# Editing a minibinder against a DUF4878 domain-containing protein

The target is a DUF4878 domain-containing protein.

Target sequence: MNKFVLAALLFAGLFFNSCERKLSQNDVENELKKAMTNQLYKGIGNDSSKVKYQVVSVNFFEDKGFYECEFKVHMTSNTTDTTGIMAARISKDFSRVARKY

Starting binder sequence: MSKEEKLLKIAEEQFKELREKAEEEDSEKVIEELIKLIKKLKKIVGKYKRVLRYVLSEAFDIYMELVPAGAKSKEFEELIEELIEEEEEEENQ

The two are predicted to dock like this:
Amino acid sequence: MNKFVLAALLFAGLFFNSCERKLSQNDVENELKKAMTNQLYKGIGNDSSKVKYQVVSVNFFEDKGFYECEFKVHMTSNTTDTTGIMAARISKDFSRVARKY
Amino acid sequence: MSKEEKLLKIAEEQFKELREKAEEEDSEKVIEELIKLIKKLKKIVGKYKRVLRYVLSEAFDIYMELVPAGAKSKEFEELIEELIEEEEEEENQ
Repeated sequence: MNKFVLAALLFAGLFFNSCERKLSQNDVENELKKAMTNQLYKGIGNDSSKVKYQVVSVNFFEDKGFYECEFKVHMTSNTTDTTGIMAARISKDFSRVARKY
Repeated sequence: MSKEEKLLKIAEEQFKELREKAEEEDSEKVIEELIKLIKKLKKIVGKYKRVLRYVLSEAFDIYMELVPAGAKSKEFEELIEELIEEEEEEENQ
């Protein structure tokens, strides 16, 4: 490995570690809604032919290592058209959704 | 243990019992029991906002499990919507 390339990688690594950019509240809300939407469809085998979910809004607060979330979810099917509230915890990297901790 | 935590525990146990019964009952009977449970818990939880929100979330979760199988209840949907609206009105005051 070239010494210049190695040095550049070290500087880039330091830059990423030192320049932690916080997400805006809107960015966090969008990521939380996306994670919740994916989880809802995963729960029905990714089969949207019978039920459609739309995550309308989220209220959240940050807690130790995760977001405590409360979603407003619109659900439609052949038989229903309703909106309810769903609580979930979502990891700060948005990769894990736990319903009712 | 605070009153709120006691009420959360009561609500948790009631939903656990309903889920266990639901394994043996058809969807329509489960929804009837769910409506009764929400009304009962609403009276018990009173002003404890966090507990009410837990009740609404658990109830909707159970209902969502039943809808793909063809279940529906206008009564349940109206009840949930009414309670959500009441909660939002209190928040704005």

Every structure and binding outcome here comes from prediction, and none has been measured.

## Step 1: Met64Ala

Q: Should the Met64Ala variant bind worse than our first reference, the starting design?

A: No, it is predicted to bind better. On binder helix 3, Met64 lies against target Tyr53, Met75 and Met86, while alanine reaches only Met75. Less contact gives a better result, which suggests that the long side chain crowds this spot. The variant becomes the reference.

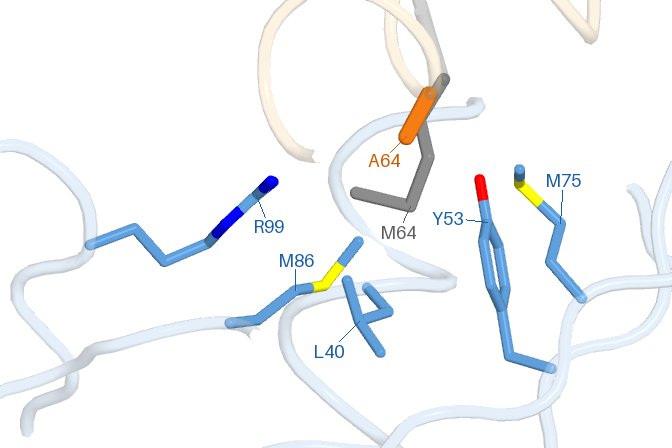
Met64Ala, with the old side chain gray, the new one orange, and target Leu40, Tyr53, Met75, Met86 and Arg99 blue. Dashes in these pictures mark polar contacts in a single prediction; the text follows the consensus of the predictions, so the two can differ.

## Step 2: Lys72Ser

Q: How does Lys72Ser in the binder change affinity?

A: The prediction is that it rises. Either side chain at this loop position touches target Thr79, and binder Val67 loses its contact with target Thr80, so the contacts do not explain the gain. The edit joins Met64Ala in the reference.

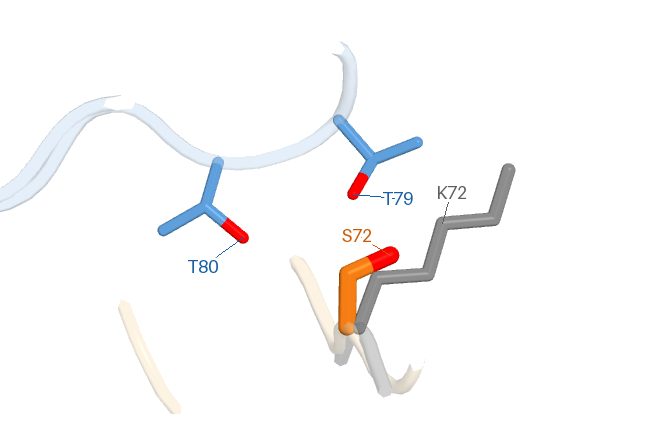
Lys72Ser beside target Thr79 and Thr80.

## Step 3: Ile38Val and Ala64Lys

Q: Claim: Ile38Val with Ala64Lys improves on the reference. Agree or disagree?

A: Disagree; predicted binding is far worse, and the binder cannot be placed reliably. Binder Ile38, on helix 2, has no steady contact with the target, while Ala64 rests on target Met75. A long, charged lysine plausibly fits that nonpolar spot badly, though the valine could also disturb the binder's fold. Neither edit is kept.

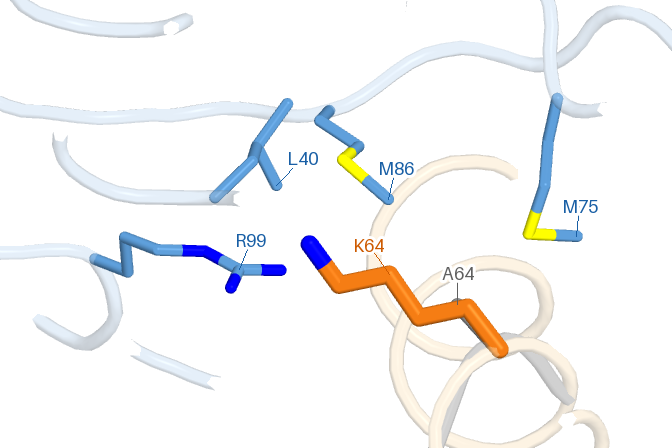
Ala64Lys laid onto the reference pose, with target Leu40, Met75, Met86 and Arg99.

## Step 4: Tyr63Trp

Q: Would Tyr63Trp make a stronger or a weaker candidate?

A: Much weaker, by prediction. On helix 3, tryptophan retains tyrosine's contact with target Met75, reaches Thr80 and hydrogen-bonds to Thr82. However, binder Glu77 and Glu81 lose their hydrogen bonds to those same threonines. The larger ring seems to gain its contacts at its neighbors' expense, and Tyr63 stays.

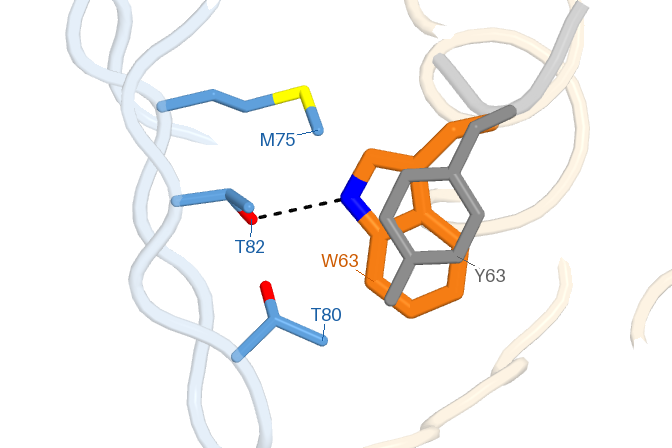
Tyr63Trp beside target Met75, Thr80 and Thr82.

## Step 5: Phe60Arg and Ala71Glu

Q: Should Phe60Arg with Ala71Glu bind worse than the reference?

A: Yes, far worse in the prediction, with no dependable binding arrangement. Binder Phe60, on helix 3, spreads across the target's strands at Met75, Thr82, Thr83, Gly84 and Met86. Ala71, in a binder loop, only grazes target Thr79 and Thr80. Trading the ring for a charge is the likelier cause, although this pair cannot prove it. Both edits are dropped.

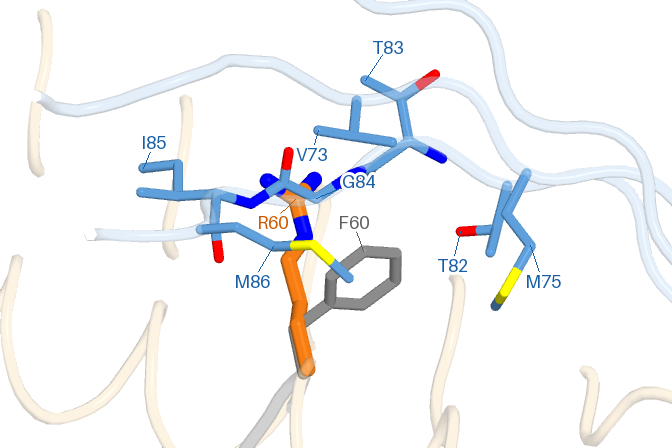
Phe60Arg laid onto the reference pose, near target Met75, Gly84 and Met86.

## Step 6: Arg19Gly and Asp61Leu

Q: How do Arg19Gly and Asp61Leu together change affinity?

A: They lower predicted affinity. On helix 3, Asp61 forms a salt bridge with target Arg99; leucine instead leans on target Met86, and binder Glu58 takes up the bridge. Arg19Gly removes a positive charge near target Lys100, which should ease repulsion, but glycine may also loosen helix 1. Either edit could be responsible, and the reference stands.

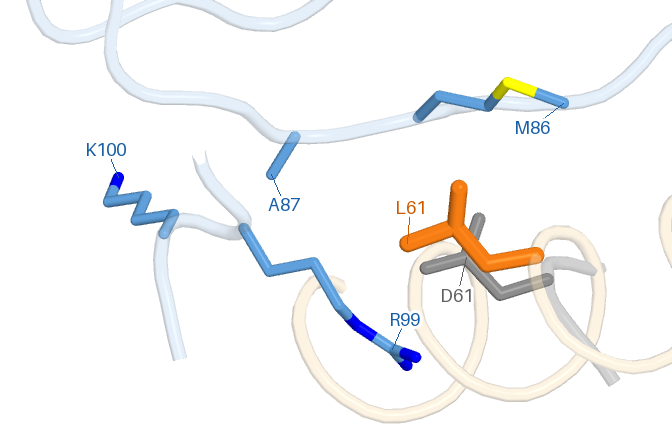
Asp61Leu with target Met86, Ala87, Arg99 and Lys100.

## Step 7: Ser72Ala and Glu81Asp

Q: Claim: Ser72Ala with Glu81Asp makes a better binder. Agree or disagree?

A: Disagree; it is expected to bind worse. Glu81, on binder helix 4, hydrogen-bonds to target Thr82 and the backbone of Thr83. Aspartate, one carbon shorter, makes neither bond. The loop alanine hardly reaches target Thr79, and binder Ala64 and Ile84 lose packing against target Met75 and Ile85, respectively. Shorter reach may matter at either edited position. Neither edit carries forward.

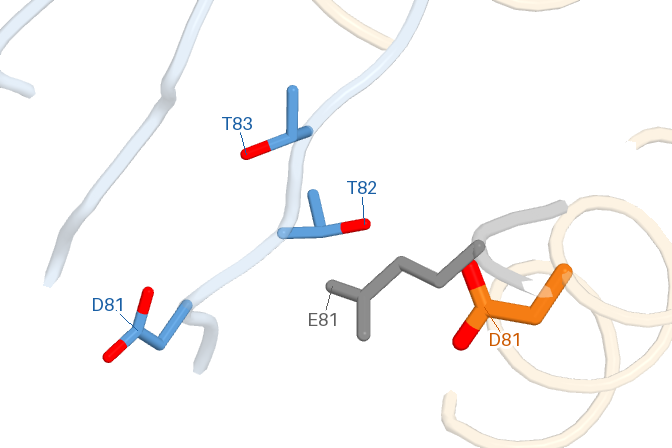
Glu81Asp beside target Asp81, Thr82 and Thr83.

## Step 8: Arg53Ala and Glu81Pro

Q: Would Arg53Ala with Glu81Pro be a stronger or a weaker candidate?

A: Far weaker, as modelled. Alanine gives up the salt bridge from binder Arg53, on helix 3, to target Glu70. Proline gives up the hydrogen bonds to target Thr82 and Thr83, and may also distort helix 4. We cannot divide the cost between the edits, and both are discarded.

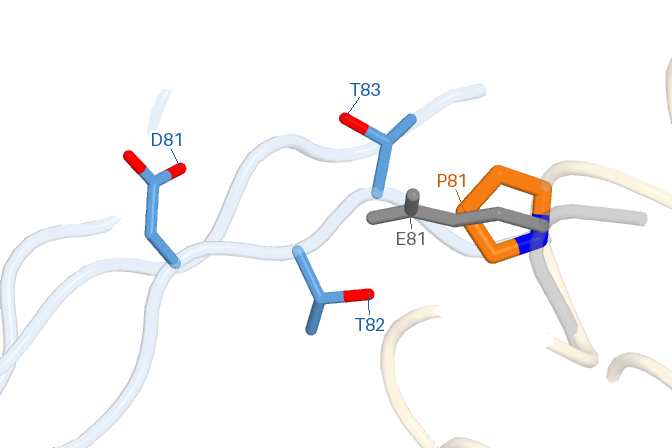
Glu81Pro beside target Asp81, Thr82 and Thr83.

## Step 9: Glu65Trp and Pro68Ile

Q: Should we expect Glu65Trp with Pro68Ile to bind worse than the reference?

A: Yes, computed binding is worse. Both positions lie on helix 3. Isoleucine preserves proline's contact with target Val51 and adds Ile44, but tryptophan forfeits Glu65's salt bridge to target Lys100 and finds no lasting partner. The lost charge pair may outweigh the added nonpolar contact. The reference is unchanged.

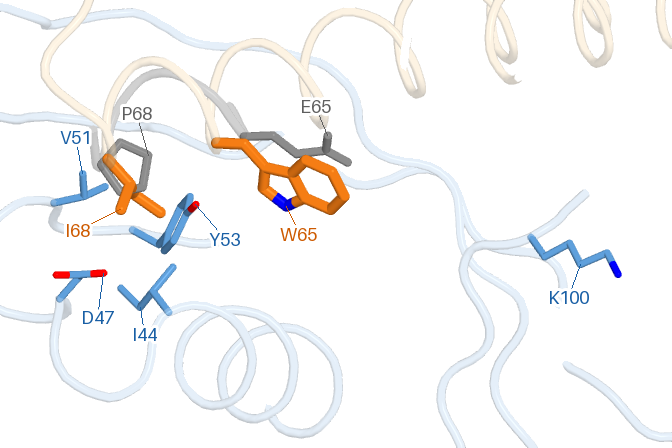
Pro68Ile and Glu65Trp with target Ile44, Asp47, Val51, Tyr53 and Lys100.

## Step 10: Arg53Tyr and Ala64Phe

Q: What do Arg53Tyr and Ala64Phe do to affinity?

A: They are predicted to lower it sharply. The new tyrosine touches target Ile85 in place of the salt bridge to Glu70. Phenylalanine extends beyond target Met75 to Leu40, Tyr53, Met86 and Arg99, while binder Ser57 loses its hydrogen bond to the backbone of target Ala87. Bulk at position 64 may prop the helix away, consistent with step 1, but the missing bridge could matter too. We keep neither.

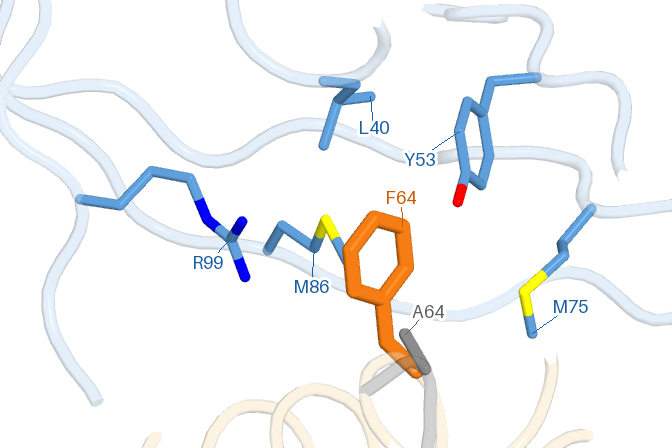
Ala64Phe among target Leu40, Tyr53, Met75, Met86 and Arg99.

## Step 11: Phe60Lys

Q: Claim: Phe60Lys binds better than the reference. Agree or disagree?

A: Disagree; it is predicted to bind far worse, and no convincing complex emerges. This edit isolates binder position 60. A flexible, charged chain apparently cannot replace the flat ring over target Met75, Gly84 and Met86. Phe60 remains.

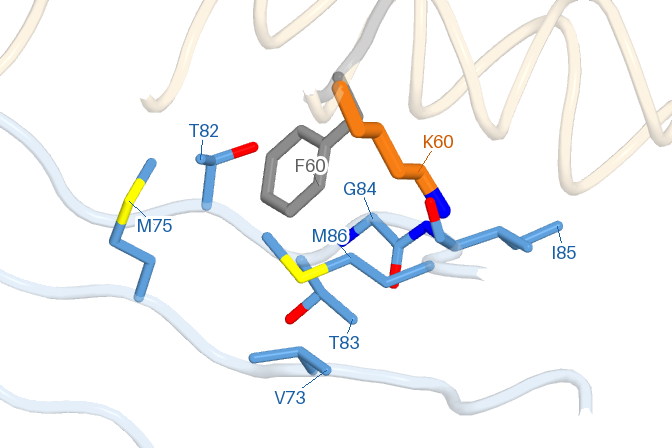
Phe60Lys laid onto the reference pose, near target Met75, Gly84 and Met86.

## Step 12: Phe60Leu

Q: Is Phe60Leu a stronger or a weaker candidate?

A: Much weaker in the prediction, with the binder's placement uncertain. Leucine is nonpolar, so greasiness alone seems insufficient. Target Gly84 has no side chain, and its exposed backbone may suit a broad ring better than a short, branched group. The edit is set aside.

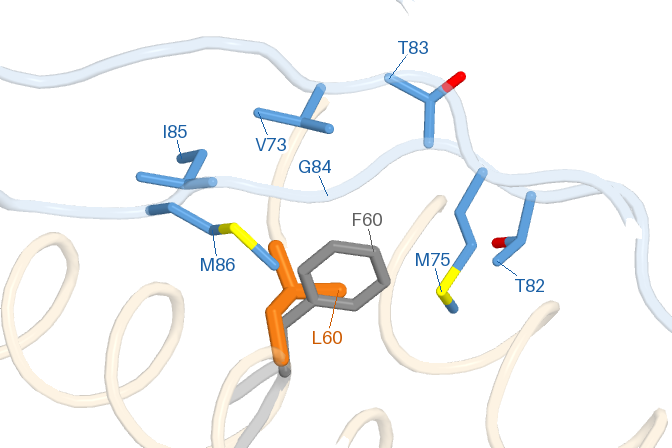
Phe60Leu laid onto the reference pose, near target Met75, Gly84 and Met86.

## Step 13: Phe60Tyr and Ile84Lys

Q: Should Phe60Tyr with Ile84Lys bind worse than the reference?

A: Yes, far worse as computed, with no trustworthy pose. Tyrosine preserves the ring but adds a hydroxyl that may be costly to bury. On helix 4, lysine puts a charge where binder Ile84 meets target Gly84 and Ile85. Either could do the damage, so tyrosine's own effect is unresolved. The reference holds.

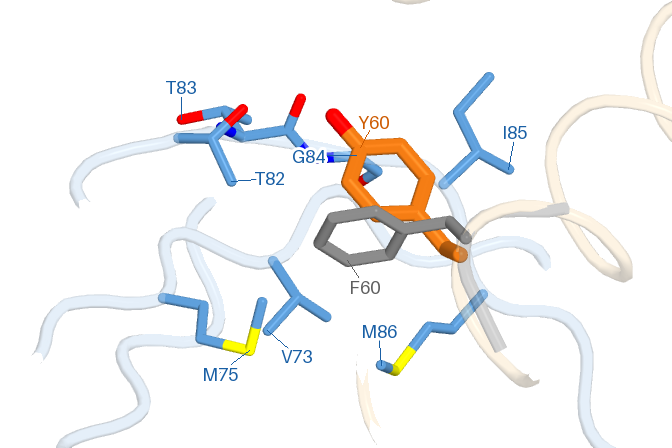
Phe60Tyr laid onto the reference pose, near target Met75, Gly84, Ile85 and Met86.

## Step 14: Phe60Asn

Q: How does Phe60Asn change affinity?

A: Predicted affinity falls steeply, and the binder finds no clear seat. A small, polar amide probably cannot cover the surface that phenylalanine spans between target Met75 and Met86, and it would have to shed water to sit there. The edit is not retained.

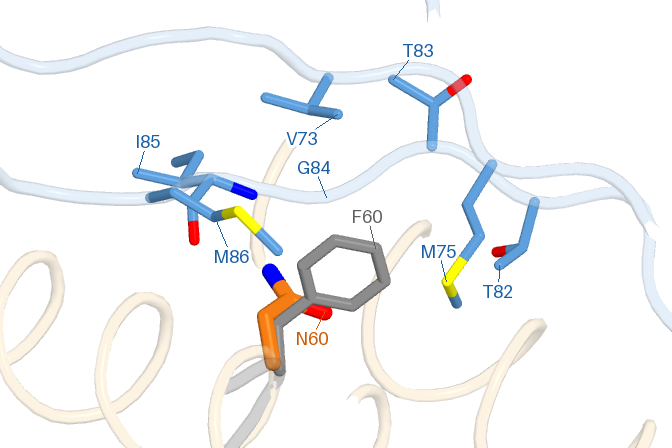
Phe60Asn laid onto the reference pose, near target Met75, Gly84 and Met86.

## Step 15: Phe60His

Q: Claim: Phe60His is an improvement. Agree or disagree?

A: Disagree; modelled binding is far worse, again without a reliable complex. Histidine is flat and aromatic, but smaller and more polar than phenylalanine. The patch around target Gly84 appears to need size, flatness and nonpolar character together. We keep Phe60.

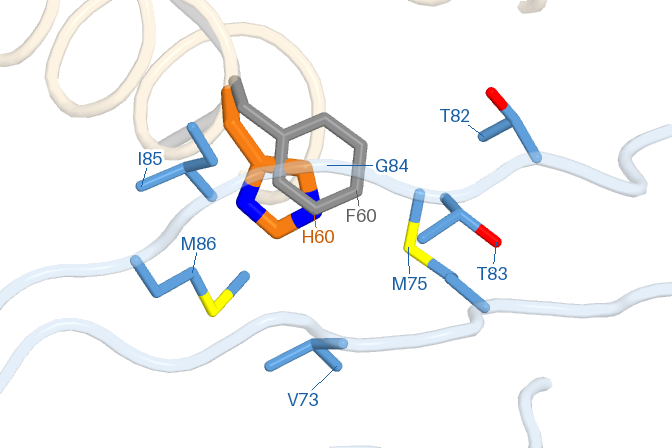
Phe60His laid onto the reference pose, near target Met75, Gly84 and Met86.

## Step 16: Ser57Phe

Q: Would Ser57Phe give a stronger or a weaker candidate?

A: A far weaker one, the prediction says. Ser57, on binder helix 3, touches target Ile85 and hydrogen-bonds to the backbone of Ala87. Phenylalanine contacts target Glu70, Ile85, Met86 and Ala87 but cannot form that bond. Helix 4 also loses the links from binder Glu81, Ile84 and Glu88 to target Thr82, Ile85 and Lys72, respectively. The ring may act as a wedge, and serine stays.

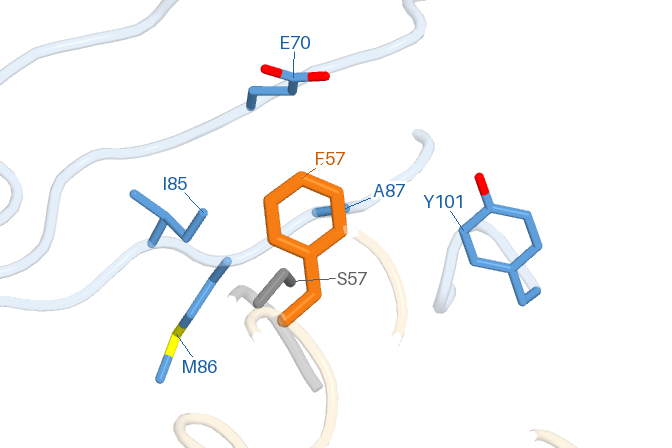
Ser57Phe with target Glu70, Ile85, Met86, Ala87 and Tyr101.

## Step 17: Glu77Gln

Q: Should Glu77Gln bind worse than the reference?

A: No, predicted binding is about the same. On helix 4, glutamine preserves the hydrogen bond to target Thr80 and the packing against Thr80 and Thr82. An added bond to the backbone of target Asp81 brings no clear benefit. The negative charge looks dispensable here, but the reference keeps Glu77.

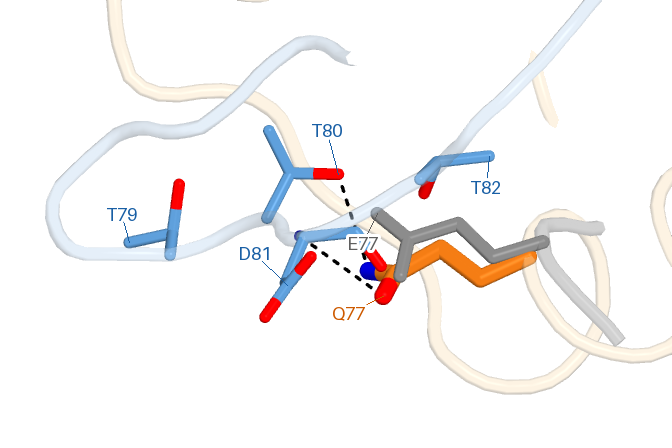
Glu77Gln beside target Thr79, Thr80, Asp81 and Thr82.

## Step 18: Phe60Asn and Ala71His

Q: How does affinity respond to Phe60Asn with Ala71His?

A: It is predicted to drop greatly, leaving no well-defined pose. Phe60Asn alone already does this in step 14. Histidine, at a loop position where alanine only brushes target Thr79 and Thr80, does not make up for the missing ring. Both edits are dropped.

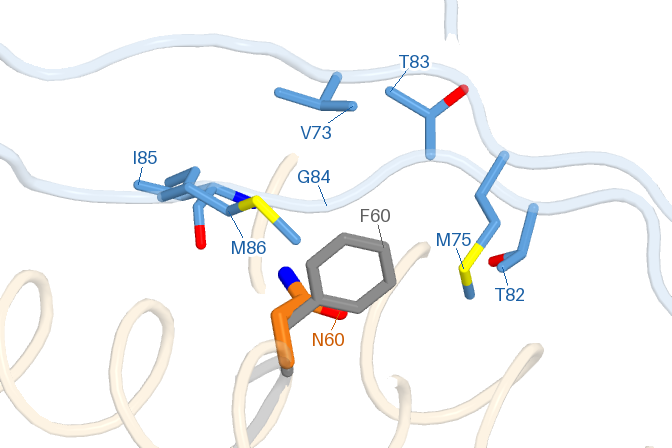
Phe60Asn laid onto the reference pose, near target Met75, Thr82, Gly84 and Met86.

## Step 19: Asp61Ser and Pro68Tyr

Q: Claim: Asp61Ser with Pro68Tyr binds better than the reference. Agree or disagree?

A: Agree, it is predicted to bind better. Where proline meets only target Val51, tyrosine also lies against Ile44 and Lys50 and hydrogen-bonds to Asp47, a mixed surface suited to a ring with a polar tip. Serine scarcely touches target Met86 and surrenders the salt bridge to Arg99, but binder Glu65 now pairs with that arginine. The tyrosine contacts and the replacement bridge may explain the gain, though neither edit is tested alone. Both enter the reference.

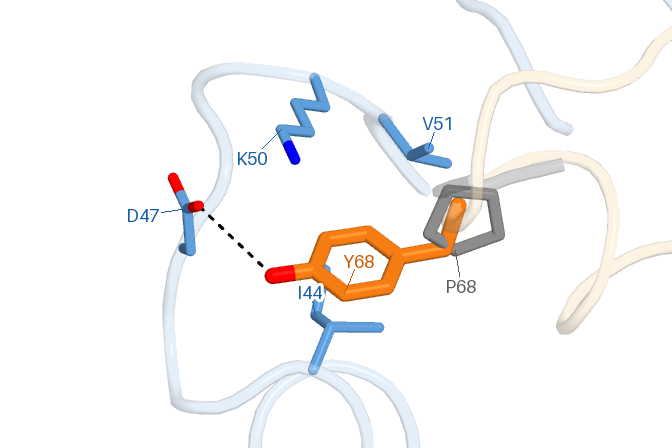
Pro68Tyr with target Ile44, Asp47, Lys50 and Val51.

## The resulting design

The best design overall comes from step 19 and carries Asp61Ser, Met64Ala, Pro68Tyr and Lys72Ser. It is predicted to bind far better than the start, and its interface is modelled with confidence.

Final binder sequence: MSKEEKLLKIAEEQFKELREKAEEEDSEKVIEELIKLIKKLKKIVGKYKRVLRYVLSEAFSIYAELVYAGASSKEFEELIEELIEEEEEEENQ

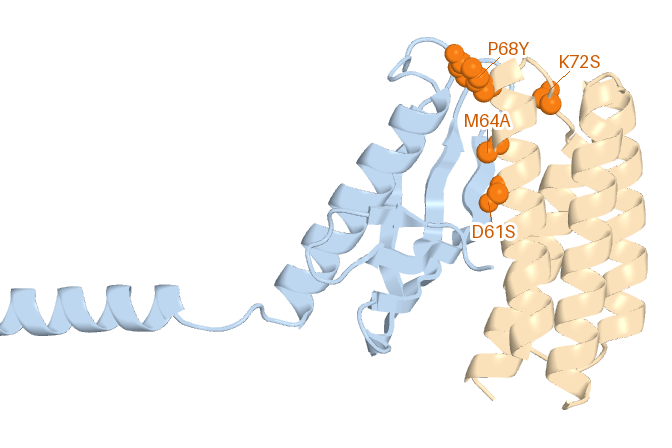
The whole final complex, with the target pale blue, the binder pale orange, and side chains that differ from the start as orange spheres.

## What this target wants from a binder

Above all, the predictions favor phenylalanine at binder position 60, lying across target Met75 and the strand from Thr82 to Met86. Charged, polar and branched replacements all fare far worse. Nearby on helix 3, they favor small side chains: Ser57 to bond with the backbone of target Ala87, and Ala64 against target Met75. At binder position 63, tyrosine is preferred to tryptophan.

Toward the edge, they favor serine over lysine at binder position 72. They also favor binder Ser61 together with Tyr68, whose ring reaches the target patch from Ile44 to Val51.

Paired edits suggest, less firmly, keeping binder Arg53 opposite target Glu70, binder Glu65 near target Arg99 or Lys100, binder Glu81 at its full length, and binder Ile84 nonpolar. Binder position 77 accepts either glutamate or glutamine as a partner for target Thr80.

The predictions argue against replacing Phe60, removing salt bridges without a substitute, and adding bulk at binder positions 57, 63 or 64, where larger rings touch more of the target while existing hydrogen bonds disappear.